# Designing a minibinder against a copper-binding protein

Our target was a copper-binding protein with this sequence: MNKTLMAILLSVTATSVFASMDHSNMNQNKMDHSMMNMDGMSEVGMPAKGAQPDKVIHVVLNDDMTIQFKKEVNIEPNDVVQFVVMNVGKIDHEFTIGSAKEQLEHREMMKSMPHHMHDSGSAVTVKPGEAKQLLWHFHGDNRVEFACNIPGHAEAGMVKKVTL

We began with this 80-residue minibinder: QKYEELEEIISNREDDYSLDEKLDILVERGIITEEDAEALREAGEELISLASGRILKVLIGNEKFFFYIDEDGYFHAILQ

Computed backbone of the complex, before any changes:
């Protein structure tokens, strides 16, 4: 059952590689950054829900405002990564992927629209004792930030910065 | 170290092993006992019956693990 879906995902991955060669200038020009900022599109990649991941990273969110990757995994350009995000604390936490600029914008939106923040292709909110997944295809800018943008949390240090 | 290997084997999506086959490997390698494997098997059956997105806490040896089934039906074991 899962093998048929994996075959479809592998075809999409191969197409991305060929499209990258045909669209290298477009990817290097980042397909007009305004288009890359729509609906989970980002300077640091795009959602990959349904794709076969190249890497799986287990992420632990805690009330001490830490984002812990359970093992050291080098994320490389063009990786598809499955993040399995666990909240071991007693309050809600978020796991969001983006550039520094995108994280700041998201953080401001969280403060002004507190009841309308839903999971997206780049962000999940995880309740205490629960887990969610987030699949991301990394490309574009290699300066990536992971953050919890629930008001006050990033300011308290709940940010993890990685350069690919 | 052995619990990192437990996490790796359970979460491996490149192989085509079922949970049962992964548990057999873990027992054969001495990473978990037969009793631990049975606890994980029962937890896996419960996760399937409860629908996706649920977590169970499982004791393996003296350590607490979170056991999770993702939206694609793959299991993950995560040492707290």
């Amino acid at each position: 059952m899962n093998k048929t879906l994996m075959a479809i995902l592998l075809s999409v991955t191969a197409t991305s590689v060929f499209a990258s060669m045909d669209h290298s200038n477009m990817n290097q020009n980042k397909m007009d950054h305004s288009m890359m900022n729509m609906d989970g599109m980002s300077e640091v990649g795009m959602p990959a829900k349904g794709a076969q991941p190249d890497k799986v990273i287990h992420v632990v969110l805690n009330d001490d405002m830490t984002i812990q990757f359970k093992k050291e995994v080098n994320i490389e350009p063009n990786d598809v990564v499955q993040f399995v995000v666990m909240n071991v604390g007693k309050i809600d936490h978020e796991f969001t992927i983006g550039s520094a600029k995108e994280q700041l914008e998201h953080r401001e939106m969280m403060k002004s629209m507190p009841h309308h923040m839903h999971d997206s292709g780049s962000a999940v909110t995880v309740k205490p004792g629960e887990a969610k997944q987030l699949l991301w295809h990394f490309h574009g800018d290699n300066r990536v930030e992971f953050a919890c943008n629930i008001p006050g949390h990033a300011e308290a240090g709940m940010v993890k910065k990685v350069t690919l | 170290q052995k619990y990192e290997e437990l996490e790796e084997i359970i979460s491996n999506r490149e192989d085509d092993y079922s949970l049962d086959e992964k548990l057999d490997i873990l027992v054969e390698r001495g990473i978990i006992t037969e009793e631990d494997a049975e606890a994980l098997r029962e937890a896996g059956e419960e996760l399937i019956s409860l629908a996706s997105g649920r977590i169970l806490k499982v004791l393996i040896g003296n350590e607490k693990f979170f056991f999770y089934i993702d939206e694609d039906g793959y299991f993950h074991a995560i040492l707290q």

Every structure and binding outcome you will meet here came from a computer prediction, and none was measured.

## Trial 1: F66I + H76N

Let's begin with F66I + H76N, which was predicted to weaken binding greatly. On the binder's second strand, Ile66 still lay against target Met86 and Val88, as phenylalanine had. On the third, His76 had hydrogen-bonded to target His58 and rested on Val84, whereas Asn76 found no lasting partner. The binder shifted, and although its Tyr68 picked up target His58, its Glu8 and Arg13 lost interactions. Losing the histidine was a plausible cause, but we could not separate the two substitutions. The starting design remained the current lead.

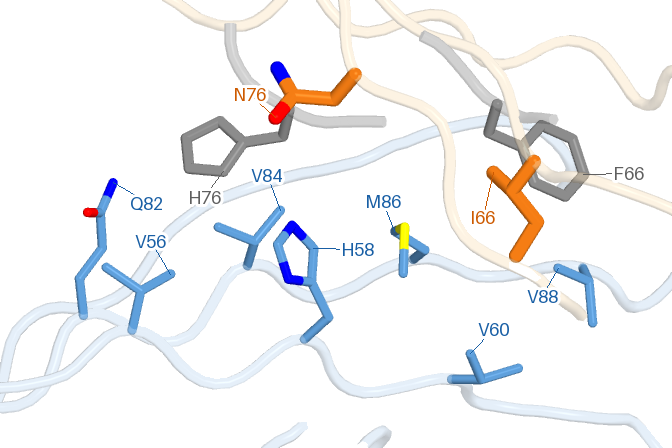
F66I + H76N beside target His58, Val84, Met86 and Val88, with old side chains in gray, new ones in orange and target residues in blue. The close-ups each come from a single predicted structure, whose polar contacts are dashed; the text counts only contacts that most of the models share.

## Trial 2: R13L + Y68L

R13L + Y68L was predicted to be strongly deleterious and was dropped. Arg13, in a binder loop, had leaned on target Pro53 and hydrogen-bonded to Gln82, while the binder's Tyr68 had covered target Val84 and Ala131. Leucine offers neither arginine's polar tip nor tyrosine's broad ring. That may explain the result, though the variant could not be placed reliably on the target.

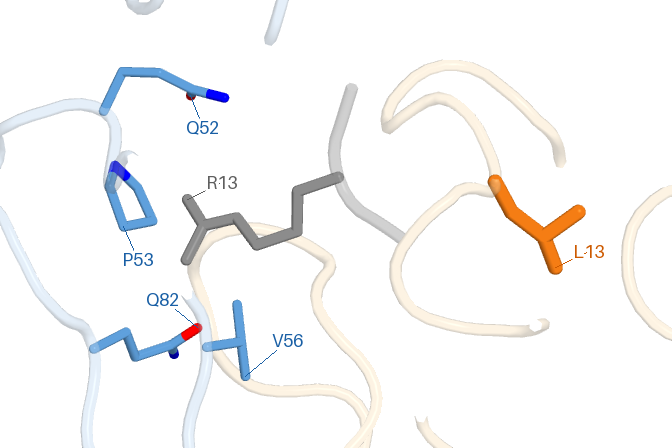
R13L near target Pro53 and Gln82, with the variant laid onto the earlier pose.

## Trial 3: D16E + D72T

Two loop substitutions, D16E + D72T, were predicted to weaken binding, so neither was kept. The binder's Asp16 had rested against target Lys3, and its Asp72 had grazed target Gln133. Neither replacement held a contact. As the pose moved, binder Glu71 also lost its salt bridge to target Lys49, so several small losses may have added up.

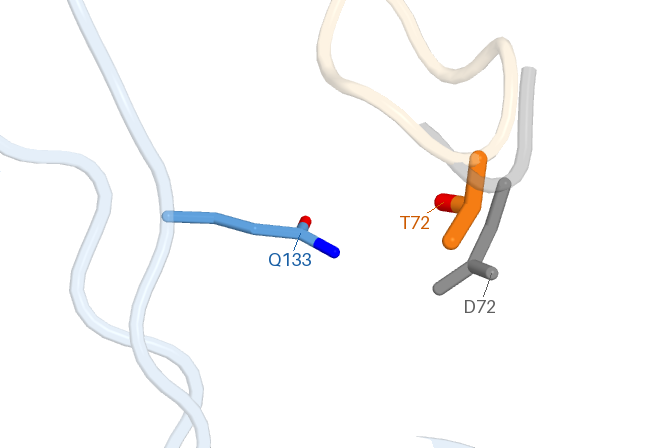
D72T alongside target Gln133.

## Trial 4: I55V + F66Y

Next came I55V + F66Y, predicted to be roughly neutral. Binder Ile55, in a loop, had touched target Glu130, and in a shifted pose valine reached Met86 and Ala131 too. Binder Tyr66 kept an aromatic ring against target Met86 and Val88. Notice that wider contact brought no evident gain. The current lead was unchanged.

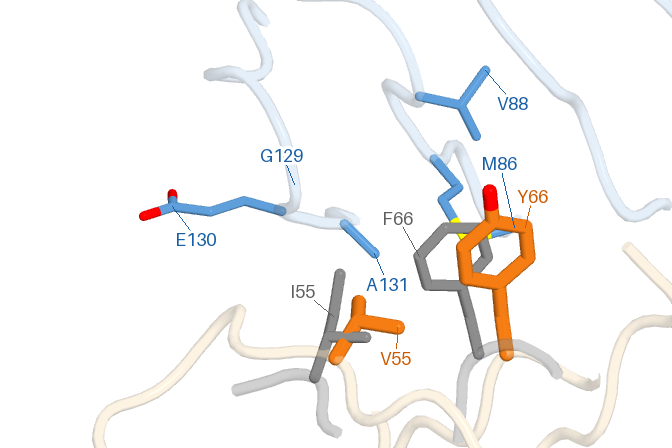
I55V + F66Y with target Met86, Val88, Glu130 and Ala131.

## Trial 5: E8D + E71K

For E8D + E71K, the prediction was much weaker binding, and the pair was discarded. On the binder's first helix, the shorter Asp8 preserved a salt bridge to target Lys71 but lost glutamate's packing against it. In a binder loop, reversing the charge of Glu71 removed the salt bridge to target Lys49 and left only a faint touch on Gln133. The pose shifted too. Putting a positive charge where a target lysine had met a negative one probably contributed.

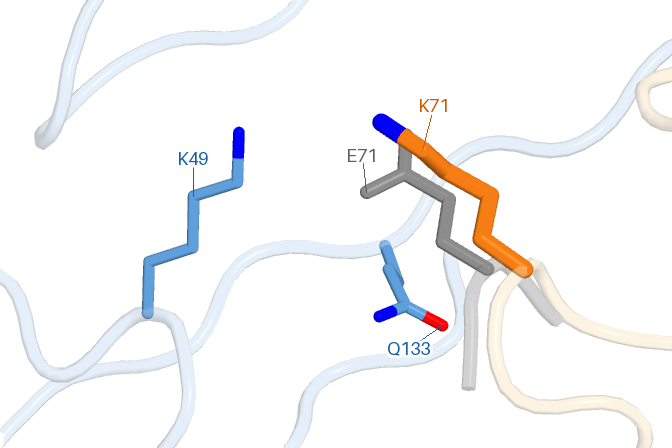
The binder's E71K with target Lys49 and Gln133.

## Trial 6: F66L + I78R

F66L + I78R was predicted to be highly deleterious, leaving the current lead in place. Ile78, on the binder's third strand, had nestled among target His58, Lys70 and Met86, and binder Phe66 had shared that methionine. No trustworthy arrangement emerged for the variant. We could only infer that a long, charged side chain suited this spot poorly, that the lost ring mattered, or both.

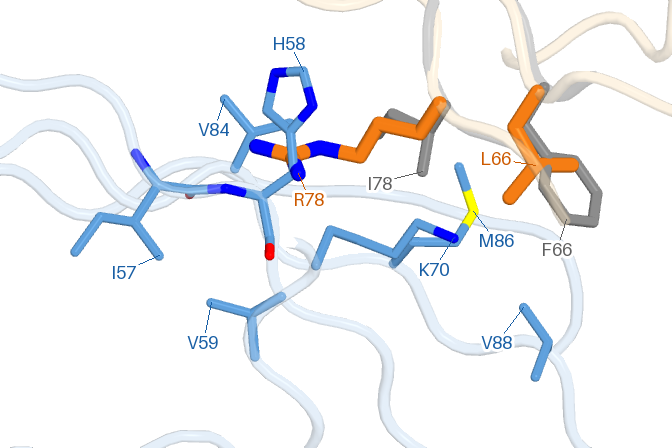
F66L + I78R laid onto the earlier pose, near target His58, Lys70, Met86 and Val88.

## Trial 7: D16E + I78K

D16E + I78K was predicted to weaken binding sharply and was set aside. The binder's placement was too uncertain to say what became of the contacts at positions 16 and 78. Two different positive residues at 78 had now accompanied large losses, perhaps because they displaced hydrophobic packing and brought a like charge toward target Lys70. Remember, though, that D16E had also been part of a deleterious pair in trial 3.

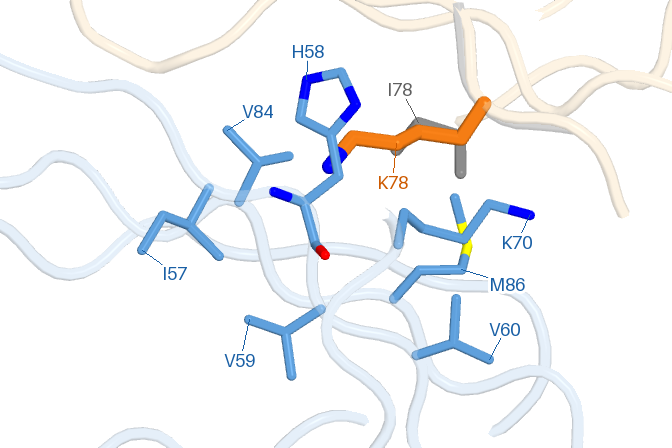
I78K superimposed on the earlier pose, among target His58, Lys70 and Met86.

## Trial 8: I55L + L56A

I55L + L56A was predicted to be beneficial, and this variant became the current lead. Where binder Ile55 had met only target Glu130, Leu55 lay against Met86, Gly129, Glu130 and Ala131 in an adjusted pose. Its backbone also hydrogen-bonded to that of target Gly129. Position 56, on the binder's first strand, had no persistent contact before or after. The loop seemed to fit the target strand better, although either substitution could have allowed that.

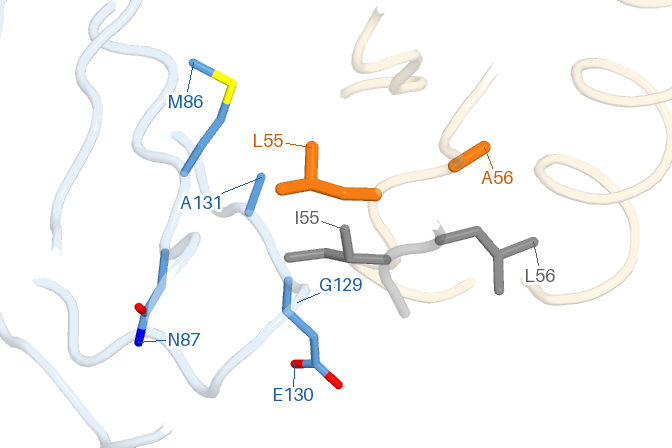
I55L + L56A beside target Met86, Gly129, Glu130 and Ala131.

## Trial 9: E4D + F66Y

On that background, E4D + F66Y was predicted to strengthen binding, and both were carried forward. Position 4, on the binder's first helix, held no stable contact with either acid at this stage. Binder Tyr66 sat on target Met86 and Val88 just as phenylalanine had. The contacts did not explain the gain, and recall that F66Y had earlier belonged to a neutral pair.

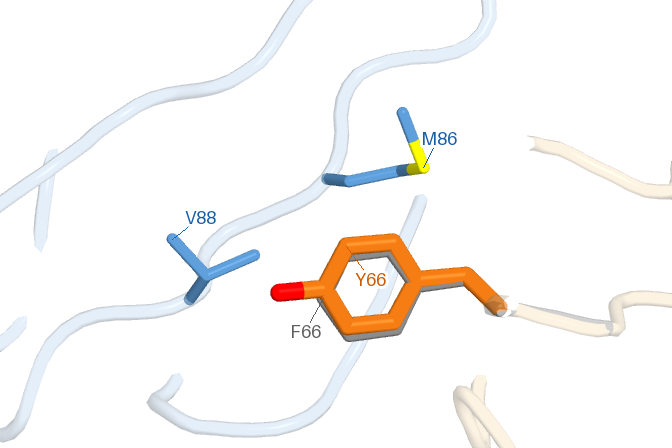
F66Y with target Met86 and Val88.

## Trial 10: L50F + Y68D

L50F + Y68D was predicted to be severely deleterious and went no further. Leu50, on the binder's third helix, had not engaged the target. Binder Tyr68, however, had covered target Val84 and Ala131 and hydrogen-bonded to the latter's backbone. As in trial 2, replacing it came with an unreliable placement. A small, charged aspartate was probably a poor match for that nonpolar patch.

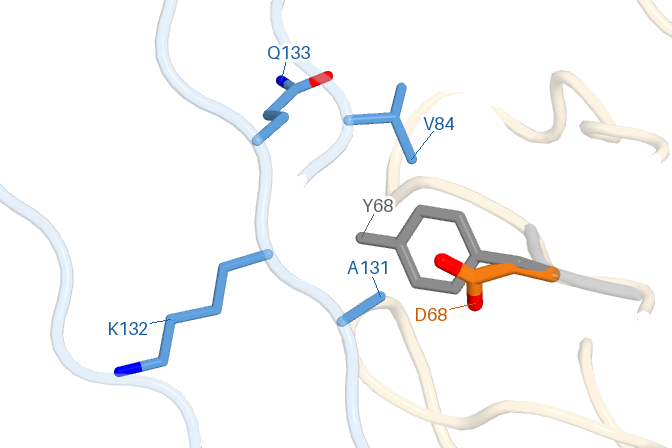
Y68D laid onto the earlier pose, near target Val84 and Ala131.

## Trial 11: S11N + L50K

With S11N + L50K, binding was predicted to strengthen, giving us a new current lead. On the binder's first helix, Asn11 only brushed target His58, as serine had. Binder Lys50 found no regular partner, and Arg13 lost some packing against target Gln82. Lysine generally suits an exposed helix, but nothing in the contacts accounted for the improvement.

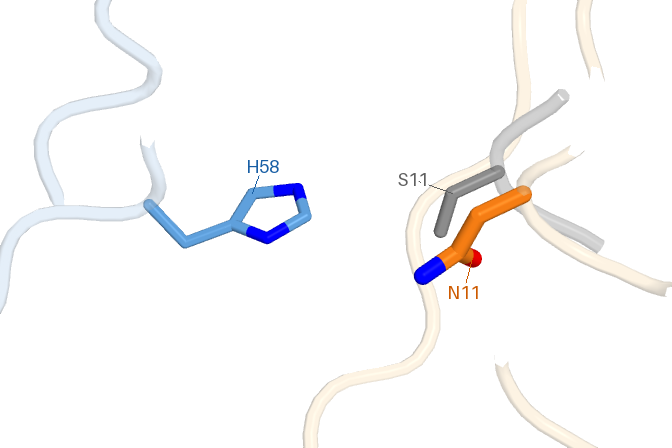
S11N next to target His58.

## Trial 12: K57E + I69L

The pair K57E + I69L was predicted to be beneficial and joined the current lead. These positions, on the binder's first and second strands, made no sustained contact with the target in either version. Any effect was presumably indirect, perhaps through overall charge or the packing of the binder's own sheet.

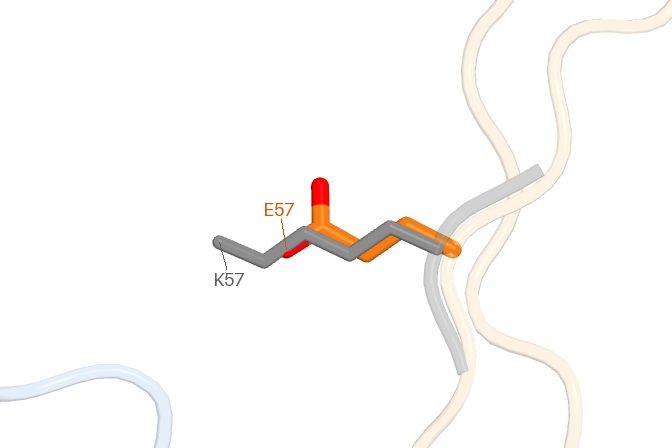
K57E, with no target residue close enough to be drawn.

## Trial 13: G53L + Y66M

G53L + Y66M was predicted to weaken binding substantially, so the current lead stood. In the binder loop, Leu53 retained glycine's backbone hydrogen bond to target Ala131 and added contact with Glu130 and Lys132. Binder Leu55 also touched more of that strand. Binder Met66, however, held target Met86 while losing Val88. The cost could have come from removing the ring, from restricting a backbone that needed glycine's freedom, or from both.

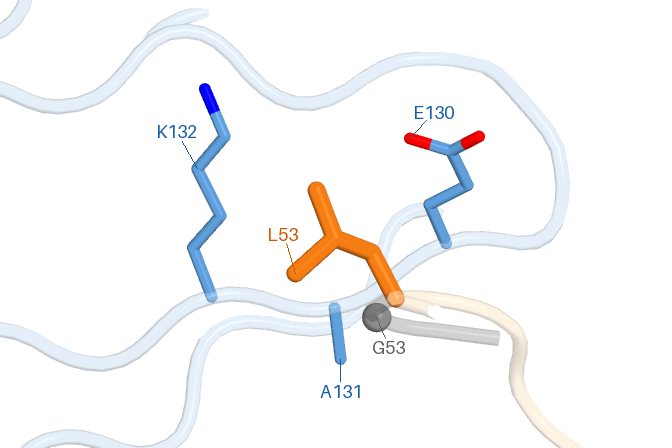
G53L beside target Glu130, Ala131 and Lys132.

## Trial 14: L55I + H76S

The prediction for L55I + H76S was strongly deleterious, and neither was retained. Binder Ile55 kept the backbone bond to target Gly129 and ample packing. But where binder His76 had hydrogen-bonded to target His58 and pressed against it and Val84, serine scarcely reached His58. The binder moved, and its Arg13, Tyr66 and Asp70 lost contacts, although its Arg54 gained a salt bridge to target Glu130. Taken with trial 1, this suggested that the histidine helped hold the whole pose.

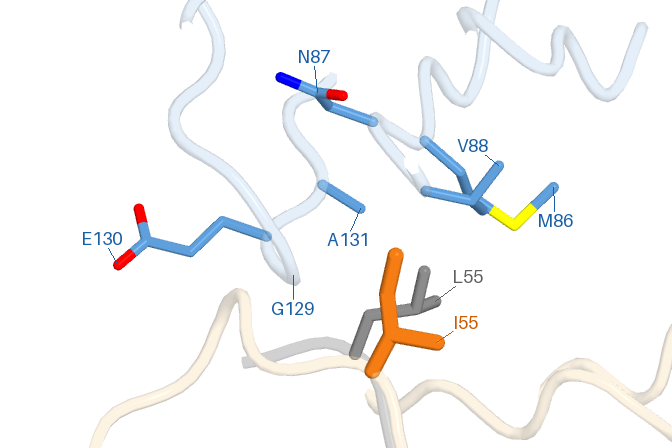
L55I with target Met86, Gly129, Glu130 and Ala131.

## Trial 15: S52E + G53P

S52E + G53P was predicted to weaken binding and was not adopted. Ser52, in the binder loop, had lightly touched target Glu130, and glutamate now put two negative charges close together. Binder Pro53 preserved the backbone bond to target Ala131 in a shifted pose, while Leu55 gained contact with that alanine. Charge repulsion and a stiffer loop were both reasonable suspects.

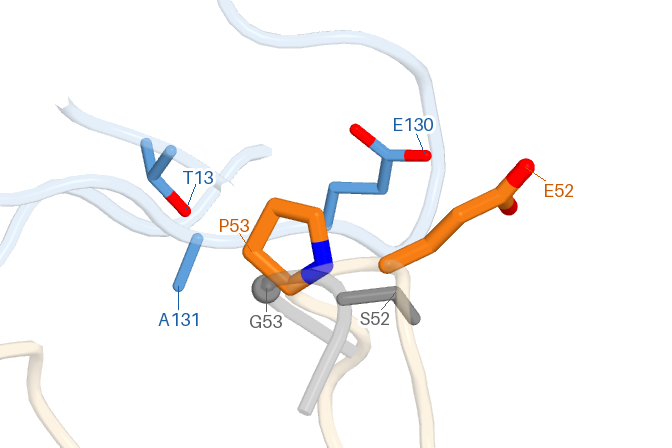
S52E + G53P near target Glu130 and Ala131, with the old binder laid onto the new pose.

## Trial 16: E7Y + G53W

E7Y + G53W was predicted to weaken binding greatly, and the current lead stayed. On the binder's first helix, Glu7 had formed a salt bridge with target Lys71, which tyrosine could not replace. Binder Trp53 kept the backbone bond to target Ala131 and settled against Ala131 and Gln133 as the pose changed. Every replacement of Gly53 had accompanied a predicted loss, though always alongside another suspect.

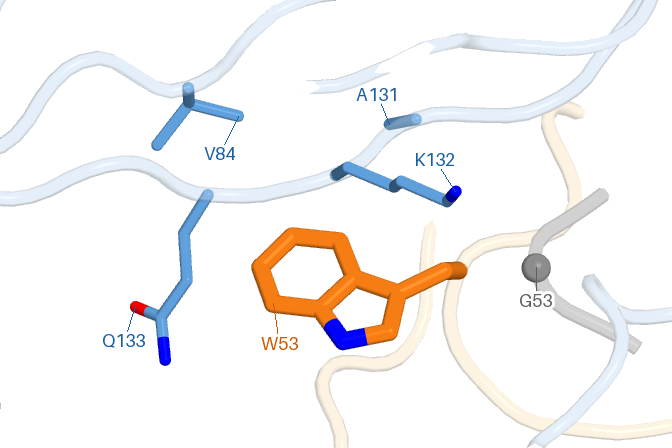
G53W near target Ala131 and Gln133, with the old binder superimposed on the new pose.

## What this target wanted from a binder

The best design came from trial 12 and carried E4D + S11N + L50K + I55L + L56A + K57E + F66Y + I69L. It was predicted to bind far better than the starting design, with a confidently modelled interface.

Here is its sequence: QKYDELEEIINNREDDYSLDEKLDILVERGIITEEDAEALREAGEELISKASGRLAEVLIGNEKFYFYLDEDGYFHAILQ

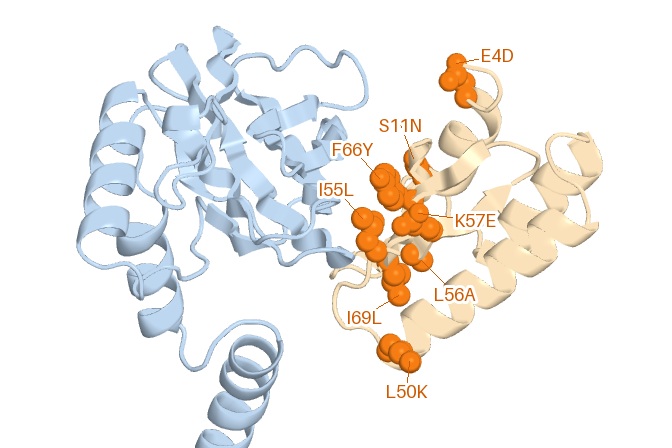
The whole final complex, with the target in pale blue, the binder in pale orange and side chains that differ from the start as orange spheres.

So what should you take away? Because substitutions came in pairs, lessons about single positions remained inferences. At the centre, the predictions favored aromatic binder residues at 66, over target Met86 and Val88, and at 68, over target Val84 and Ala131. They favored histidine at 76, which both packed against and hydrogen-bonded to target His58, and a hydrophobic isoleucine at 78. In the binder loop, they favored Gly53 and Leu55, whose backbones bonded to target Ala131 and Gly129, respectively.

Around that centre, they favored polar partners. In the final model, binder Asp4 and Glu7 both formed salt bridges with target Lys71. Binder Arg13 and Asp70 hydrogen-bonded to target Gln82, and binder Asp72 to target Gln133, while the binder's Leu79 and Gln80 made backbone hydrogen bonds with target Lys70.

On the binder, the predictions argued against positive charge at 71 or 78, an acid at 52, smaller polar residues at 76, losing the rings at 66 or 68, and replacing Gly53. Extra contacts alone did not ensure a predicted gain, and every beneficial pair preserved the chemistry of the central patch.